Researcher: The target is a bacterial phosphoribosyl-AMP cyclohydrolase: MTHDEIDLERLVKFNSDGLVPAIVQDSTNNEVLMMAWMNLESLRLTLSSGRTWFYSRSRQELWAKGDTSGAIQEVMSLLYDCDGDTLLIKVIQRGSGACHTGNYSCFYRDLIADSKMAS

The starting antibody Fv, numbered sequentially along each chain, is: VH: QVQLVESGGGVVQPGRSLRLSCAASGFEIYYDAIHWVRQAPGKGLEWVAVIEPGPGGKSYIESVKGRFTISRDNSKNTLYLQMNSLRVEDTAVYYCALNANYFLMGIKNWGQGTLVTVSS VL: DVVMTQSPLSLAVTLGQPASISCRSTQSLLHSNGYSLLNWFQQRPGQSPRRLIYKASNRDSGVPDRFSGSESGTDFTLKISRVEAEDVGLYYCMQGLQYPYTFGQGTKVEIK

Predicted complex (target, then binder):
């Protein structure tokens, strides 16, 4: 069989927009850092470069995590779920963290607590 | 099946230019790091340049910076090395070389090479 | 630049006997992913290089199991357990941790 070839389109189920969600997890402490979308091109670039590349739906363009901030995410492993429609990327997170707001993880706001304060 | 076929080598005088081509098949060059590596007659291997996958970037060995330009044409699936201001010490067989697909596994596939001779 | 130093530069081996080639790096080749980014290549006379070993100890597909790689710190070793006539040629180590990629000087293996 092919030794350097992976048939990504057979394994990964992209949605009707050609996208798959990717959960990014810190490989050292298992903290979920962020979620972003990938198309086939960004997935292939992620695999070939060893750092996360995503697809921005709003900008309709590729982006490499950390290009501006230096918060590069170095890929340690890349898993896909049982249906093949979600990815889990385990990374070493460089720099100050995954979130543009300055937090290490993008998941820091408590919906239940915040909704009770608003009511 | 991955194939890399270099061409464009020849004999030139110092100060002249040559453009090397590397025709690739069996993979899309946009998605892989591709290198030029040279070997002077009777000497060892010397890494020359790389073009990174996607919109990544380019890197060169110091001795060729400003003289050599690596590039690719995705529609022709072809890698190029534009060599300007050639010197006698640039005389070598030039190989194009492909990284393995995943996680910094280094160079794996090599072309057959094309000979560049720079002499008066 | 990372300097890679091979020894010996020439090695004459009797058919069927073991051969050992050393490669030393001026710095660690350990990437944050836990692997040492050291490759071994074979170049038979008149041919292009062929990768034998990647990540210091992983044998490429189709490479005979008489070839093995090992590491200790910045020292790397390629071993051929039983040299065959087809093993004649040049052997190079290369570090792939950072640009410029750098090769050892090469080791010529020949049958005596």
């Amino acid at each position: 069989m092919t030794h350097d070839e992976i048939d990504l389109e057979r394994l990964v189920k992209f949605n009707s927009d050609g996208l798959v969600p990717a959960i990014v997890q810190d490989s050292t402490n298992n903290e979920v850092l962020m979620m972003a979308w990938m198309n086939l091109e960004s997935l292939r670039l992620t695999l070939s470069s060893g750092r996360t590349w995503f697809y921005s739906r709003s900008r309709q363009e590729l982006w490499a995590k950390g290009d501006t901030s230096g918060a590069i995410q170095e890929v340690m492993s890349l898993l896909y779920d049982c249906d093949g429609d979600t990815l889990l990327i385990k990374v070493i997170q460089r720099g100050s963290g995954a979130c543009h707001t300055g937090n290490y993880s993008c998941f820091y706001r408590d919906l239940i607590a915040d909704s009770k304060m608003a009511s | 099946q991955v194939q890399l076929v270099e061409s464009g080598g020849g004999v030139v005088q110092p100060g002249r230019s040559l453009r090397l081509s590397c025709a690739a098949s069996g993979f899309e060059i946009y998605y892989d790091a591709i290198h030029w590596v040279r070997q002077a007659p009777g000497k060892g291997l010397e890494w020359v340049a790389v073009i990174e996958p996607g919109p990544g970037g380019k890197s060169y060995i110091e001795s060729v910076k400003g003289r050599f330009t690596i590039s690719r044409d995705n529609s022709k699936n072809t890698l190029y090395l534009q060599m300007n201001s050639l010197r006698v010490e640039d005389t070598a067989v030039y190989y194009c070389a492909l990284n393995a697909n995943y996680f910094l596994m280094g160079i794996k596939n090599w072309g057959q090479g094309t000979l560049v001779t720079v002499s008066s | 630049d990372v300097v890679m130093t091979q020894s010996p530069l020439s090695l004459a081996v009797t058919l069927g006997q073991p051969a050992s080639i050393s490669c030393r790096s001026t710095q660690s080749l350990l990437h944050s992913n836990g692997y040492s980014l050291l490759n071994w290549f074979q170049q038979r006379p008149g041919q292009s290089p062929r990768r034998l070993i990647y990540k210091a100890s992983n044998r490429d597909s189709g490479v005979p199991d008489r070839f093995s790689g090992s590491e200790s710190g910045t020292d790397f070793t390629l071993k051929i357990s039983r040299v065959e006539a087809e093993d004649v040629g040049l052997y190079y180590c290369m570090q792939g941790l950072q640009y410029p990629y750098t090769f050892g000087q090469g080791t010529k293996v020949e049958i005596k």

What does the site look like?

Modeller: It centres on a target helix carrying E41, R44, L45, L47 and S48. Heavy-chain CDR-H1 lies against that helix, CDR-H2 reaches target W53, and CDR-H3 spans from target D4 and I6 to G50 and V75. Light-chain CDR-L1 meets target E74, M76 and R94. All structures and effects on binding here are computed, not measured.

Researcher: With that design as the template, do heavy-chain Y31H, P55G and F103L strengthen binding?

Modeller: No, predicted binding gets much weaker, with no reliable pose. In the template, Y31 packs against target E41, R44 and L45, P55 against W53, and F103 against G50 and V75. All three side chains shrink, which probably costs packing.

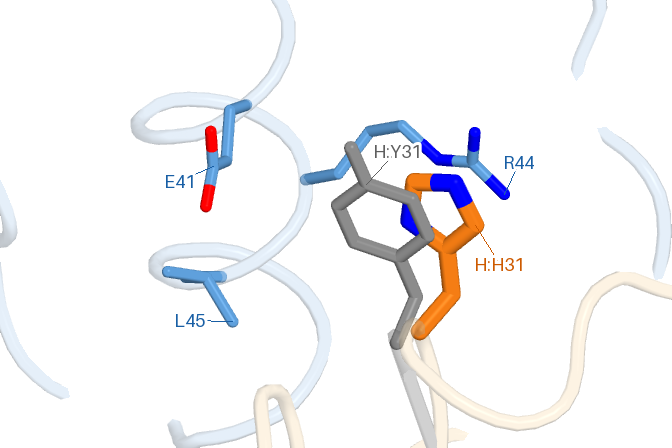
Heavy-chain Y31H overlaid on the template's pose by target E41, R44 and L45, with the old side chain gray, the new orange and the target blue. Only one of the repeated predictions is pictured each time, with dashes for its possible hydrogen bonds; a bond that most other predictions lack is treated as absent in the text.

Researcher: Is the variant with heavy-chain Y31H and Y102R better, worse or the same?

Modeller: Far worse in the prediction, and its placement is uncertain. Y102 rests on target I6 and L47, nonpolar partners that seem ill suited to arginine's charge, though Y31H may share the blame.

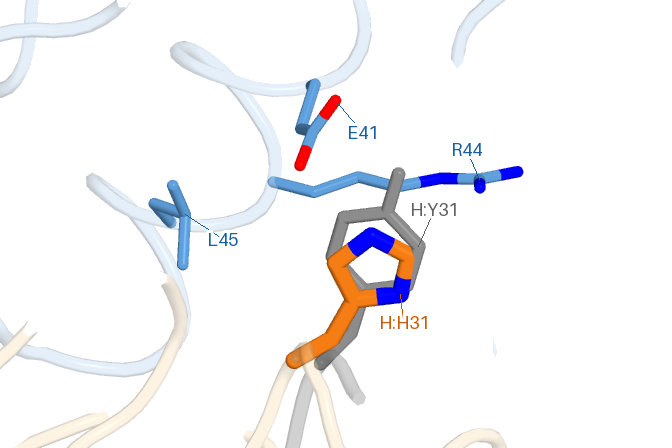
Heavy-chain Y31H beside target E41, R44 and L45.

Researcher: Is the interaction likely to be reinforced by heavy-chain Y30N, A100L and F103P with light-chain S61N?

Modeller: No, likely badly undermined, with no dependable pose. Heavy-chain Y30 hydrogen-bonds to target E41, which asparagine may be too short to reach, and proline removes F103's aromatic ring. Heavy-chain A100 only grazes target D4, and light-chain S61 has no lasting contact.

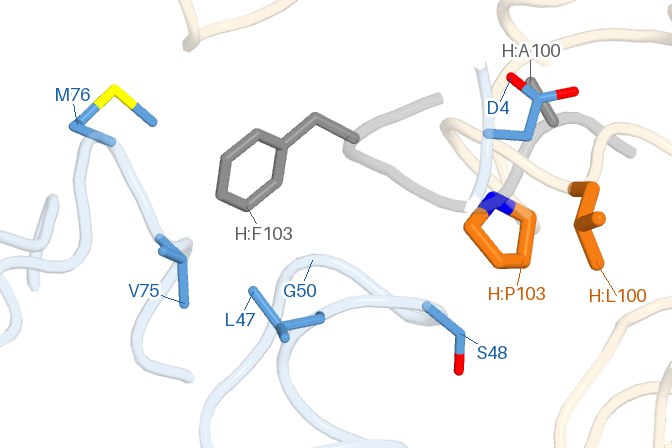
Heavy-chain F103P and A100L overlaid on the template's pose near target D4, G50 and V75.

Researcher: Do heavy-chain Y30F and P53T strengthen binding?

Modeller: No, modelled binding drops sharply and the pose is unresolved. Phenylalanine lacks the hydroxyl that Y30 offers target E41, while threonine replaces a rigid proline resting on target S48. Either could be responsible.

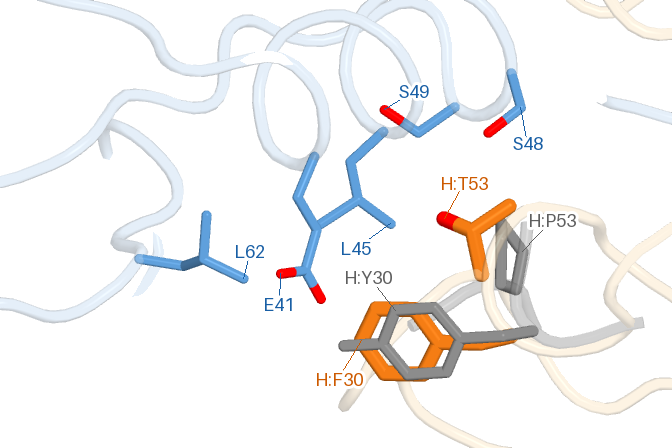
Heavy-chain P53T and Y30F near target E41, L45 and S48.

Researcher: How do heavy-chain Y30N, Y102K, F103L and K108Y compare with the template?

Modeller: Much worse, by prediction, with no clear docking. Three contacting aromatic rings go at once, and tyrosine cannot reproduce K108's salt bridge to target D4.

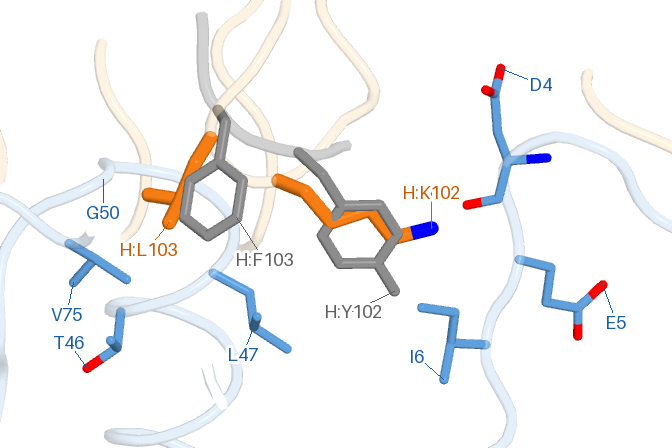
Heavy-chain F103L and Y102K overlaid on the template's pose near target I6, L47 and V75.

Researcher: Are heavy-chain G54V and P55V likely to reinforce the interaction?

Modeller: No, they likely undermine it severely, leaving the pose in doubt. G54 brushes target L45 and P55 packs against W53. Branched valines may crowd this spot or distort the CDR-H2 turn.

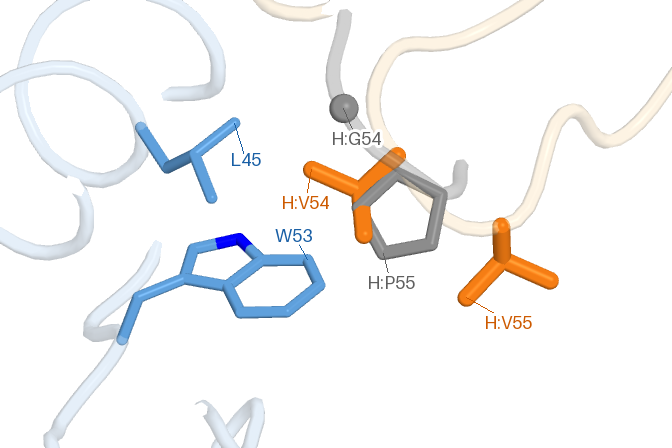
Heavy-chain G54V and P55V beside target L45 and W53.

Researcher: Do heavy-chain N101G and light-chain S32G strengthen binding?

Modeller: Yes, predicted binding strengthens, and this becomes the template. Heavy-chain N101 packs against target D4, whereas G101 makes hydrogen bonds involving the backbone with H3 and D4. Light-chain G32 gives up serine's hydrogen bonds to target E74 and R94. Elsewhere, heavy-chain F103 gains a backbone-to-backbone hydrogen bond with target L47, and light-chain H31 packs on M76. Removing side chains perhaps lets the loops settle closer.

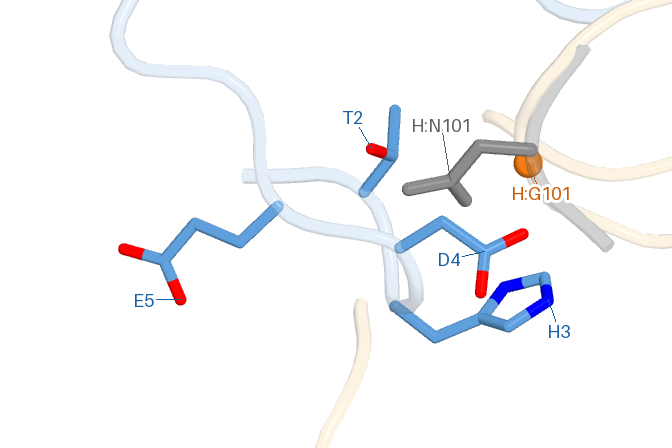
Heavy-chain N101G beside target T2, H3, D4 and E5.

Researcher: Is the variant with heavy-chain L98I, F103Q and K108L better, worse or the same?

Modeller: Computed to be far worse, with no trustworthy pose. L98 packs on target H3, and isoleucine changes that shape. Glutamine puts a polar group where F103 meets target L47, G50 and V75, and leucine removes the charge pairing K108 with target D4.

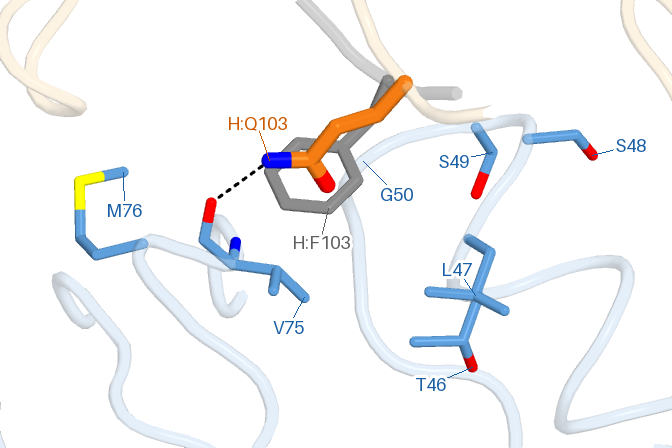
Heavy-chain F103Q near target L47, G50 and V75.

Researcher: Is the interaction likely to be reinforced by heavy-chain G54R and N99E?

Modeller: No, likely greatly undermined, and the complex is poorly defined. Arginine adds bulk beside target L45. N99 has a hydrogen bond involving the backbone with target H3, and glutamate might be repelled by the acidic residues that follow H3.

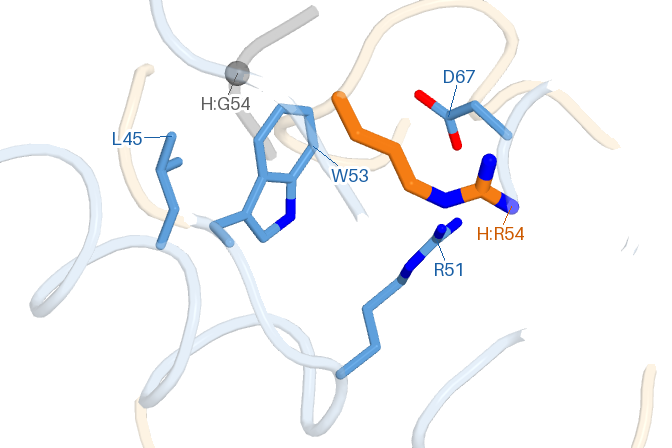
Heavy-chain G54R overlaid on the template's pose near target L45, W53 and D67.

Researcher: Do heavy-chain Y30S and Y102R strengthen binding?

Modeller: No, expected binding is much weaker, with no settled pose. Y30 now touches target L45 as well as E41, and serine probably cannot span them. Arginine again replaces the ring lying on target I6.

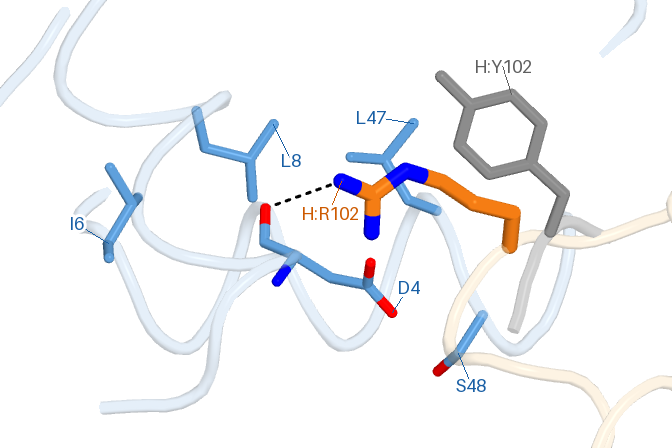
Heavy-chain Y102R near target D4, I6 and L47.

Researcher: Are heavy-chain Y30K, Y102S and L104I better, worse or the same?

Modeller: Far worse as modelled, again without a credible pose. Lysine could in principle pair with target E41, but the rings against target L45 and I6 are both gone. L104 has no persistent target contact to lose.

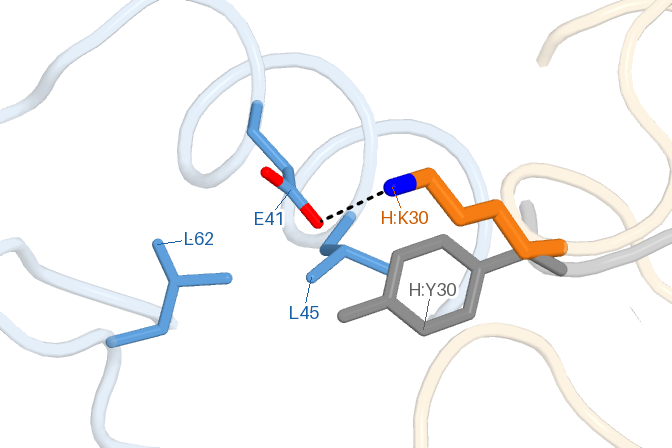
Heavy-chain Y30K near target E41, L45 and L62.

Researcher: Are heavy-chain Y31N and P55V with light-chain G32L likely to reinforce the interaction?

Modeller: No, they likely undermine it heavily, and placement is unreliable. Asparagine offers the target helix much less surface than tyrosine, valine alters the contact with target W53, and leucine may crowd target M76, which light-chain G32 only skims.

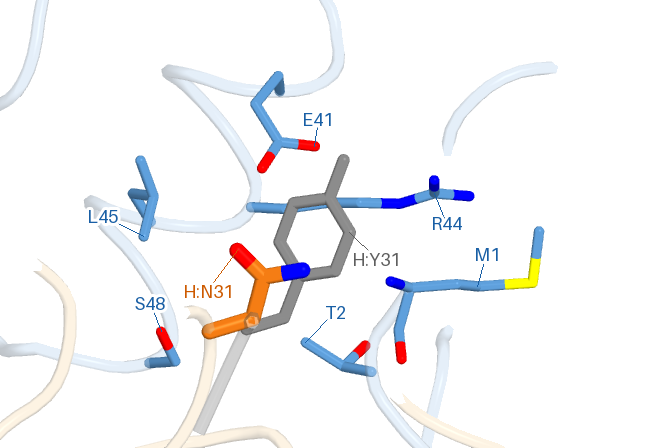
Heavy-chain Y31N beside target E41, R44, L45 and S48.

Researcher: Do heavy-chain Y31H, Y102F and F103Y strengthen binding?

Modeller: No, predicted binding weakens greatly, with no firm pose. The CDR-H3 rings, against target I6 and L47, merely lose or gain a hydroxyl. Every variant with Y31H fares badly, which makes it a suspect, but it never appears alone.

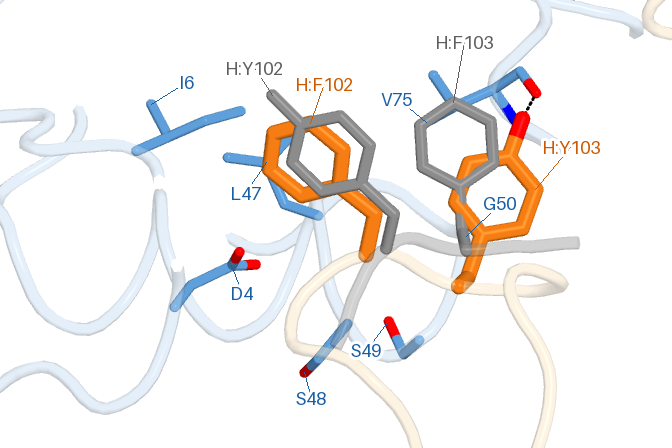
Heavy-chain F103Y and Y102F near target I6, L47 and V75.

Researcher: Are heavy-chain G101E and M105W with light-chain G96N better, worse or the same?

Modeller: Better in the prediction, so this is the new template. Heavy-chain E101 extends glycine's hold, packing on target T2, H3 and I6 and hydrogen-bonding to the backbone from H3 to I6. Carboxylates suit exposed backbone NH groups, which may offset the like charges of target D4 and E5. Heavy-chain W105 packs on target E5 and I6, where methionine has no stable contact. Light-chain position 96 stays off the target.

CDR-H1 also shifts: heavy-chain D32 takes over E28's salt bridge to target R44, and Y31 takes over Y30's hydrogen bond to target E41.

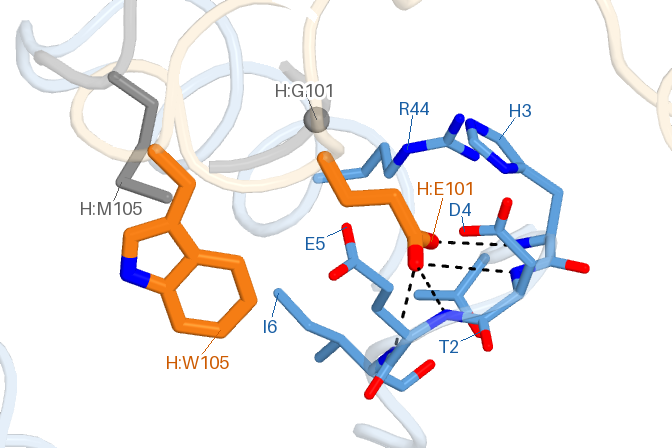
Heavy-chain G101E and M105W beside target H3, D4, E5 and I6.

Researcher: Is the interaction likely to be reinforced by heavy-chain Y30F, Y31F and P55K with light-chain N33T?

Modeller: Yes, likely reinforced, and the template takes all four. Heavy-chain F30 packs on target L45, which tyrosine only grazes. Unlike when Y30F is paired with P53T, there is no longer a hydrogen bond here to lose. Heavy-chain F31 drops the hydrogen bond to target E41 and the M1 contact but keeps its helix packing. Heavy-chain K55 still packs on target W53 and adds a salt bridge to D67, while light-chain T33 sits more fully on target M76.

Elsewhere, heavy-chain K108 pairs with target E5 and Y102 reaches L78, though heavy-chain D32 loses its salt bridge. No single substitution can take the credit.

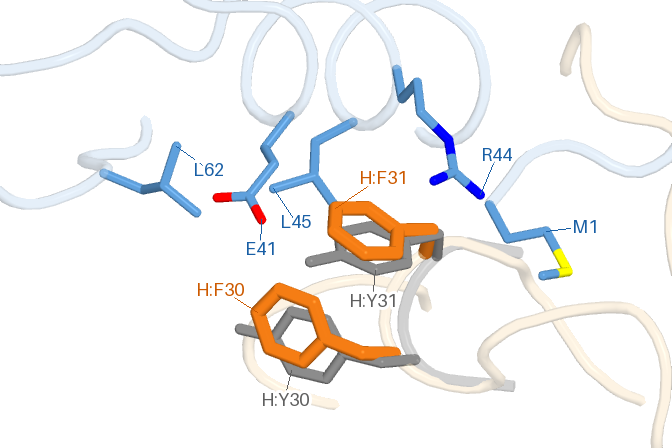
Heavy-chain Y31F and Y30F beside target E41, R44 and L45.

Researcher: Do heavy-chain E28D, L98F and F103E strengthen binding?

Modeller: No, computed binding falls steeply and no convincing pose emerges. Aspartate may fall short of E28's partners, target R44 and the M1 backbone. Phenylalanine could crowd target H3, and glutamate puts a charge where F103 lies on target S49 and G50.

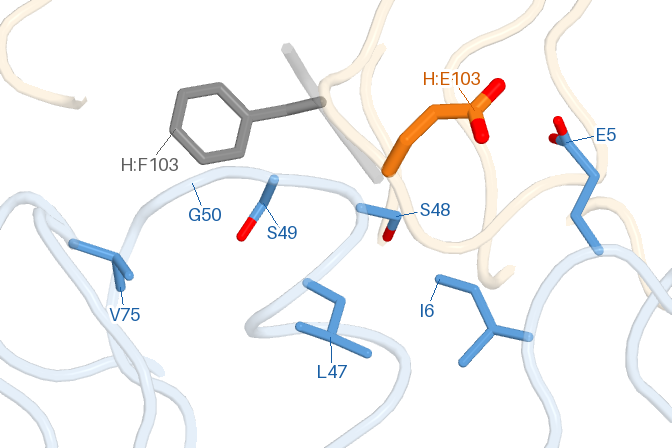
Heavy-chain F103E overlaid on the template's pose near target L47, S49 and G50.

Researcher: Is the variant with heavy-chain A100I, F103Y, K108S and N109H better, worse or the same?

Modeller: Predicted to be far worse. Y103 keeps phenylalanine's contacts, but S108 loses the salt bridge to target E5, and I100 and H109 lose their light touches on target H3. Heavy-chain D32 also lets go of target H3, and E28 of M1. A looser grip on the target's N-terminus is the plausible cause.

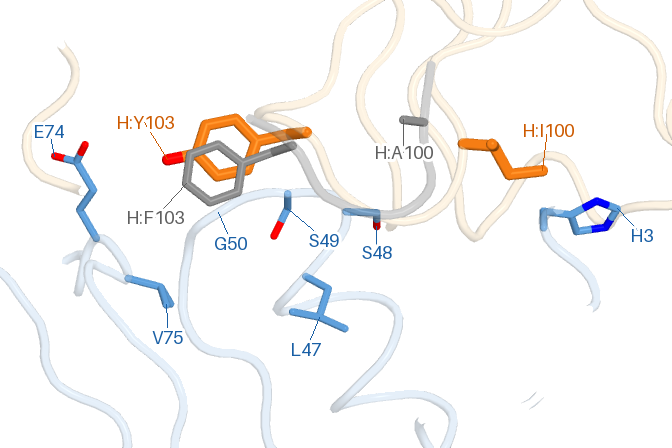
Heavy-chain F103Y and A100I near target H3, L47, S49 and G50.

Researcher: Which design is best overall?

Modeller: The template carrying heavy-chain Y30F, Y31F, P55K, N101E and M105W with light-chain S32G, N33T and G96N. It has a confident modelled interface and is predicted to bind far better than the start: VH: QVQLVESGGGVVQPGRSLRLSCAASGFEIFFDAIHWVRQAPGKGLEWVAVIEPGKGGKSYIESVKGRFTISRDNSKNTLYLQMNSLRVEDTAVYYCALNAEYFLWGIKNWGQGTLVTVSS VL: DVVMTQSPLSLAVTLGQPASISCRSTQSLLHGTGYSLLNWFQQRPGQSPRRLIYKASNRDSGVPDRFSGSESGTDFTLKISRVEAEDVGLYYCMQNLQYPYTFGQGTKVEIK

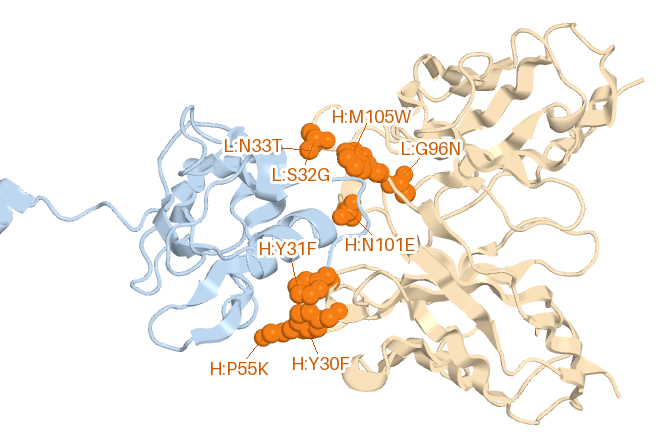
The final complex, with the target pale blue, the binder pale orange and side chains differing from the start as orange spheres.

Researcher: What does this target want from a binder?

Modeller: Substitutions always come in groups, so each preference is an inference. Along the target helix, the predictions favor large aromatic rings at heavy-chain 30 and 31, and heavy-chain Y102 and F103 around target L47. At the target's N-terminus, they favor heavy-chain E101 accepting backbone hydrogen bonds, W105 covering E5 and I6, and L98 and D32 against H3.

They also favor complementary charges: heavy-chain E28 for target R44, heavy-chain K55 for target D67 and heavy-chain K108 for target E5. Light-chain H31 and T33 pack on target M76, beside a glycine at light-chain 32.

They argue against small, polar or charged replacements for the four rings, bulk at heavy-chain G54, and removing the positive charge at heavy-chain 108.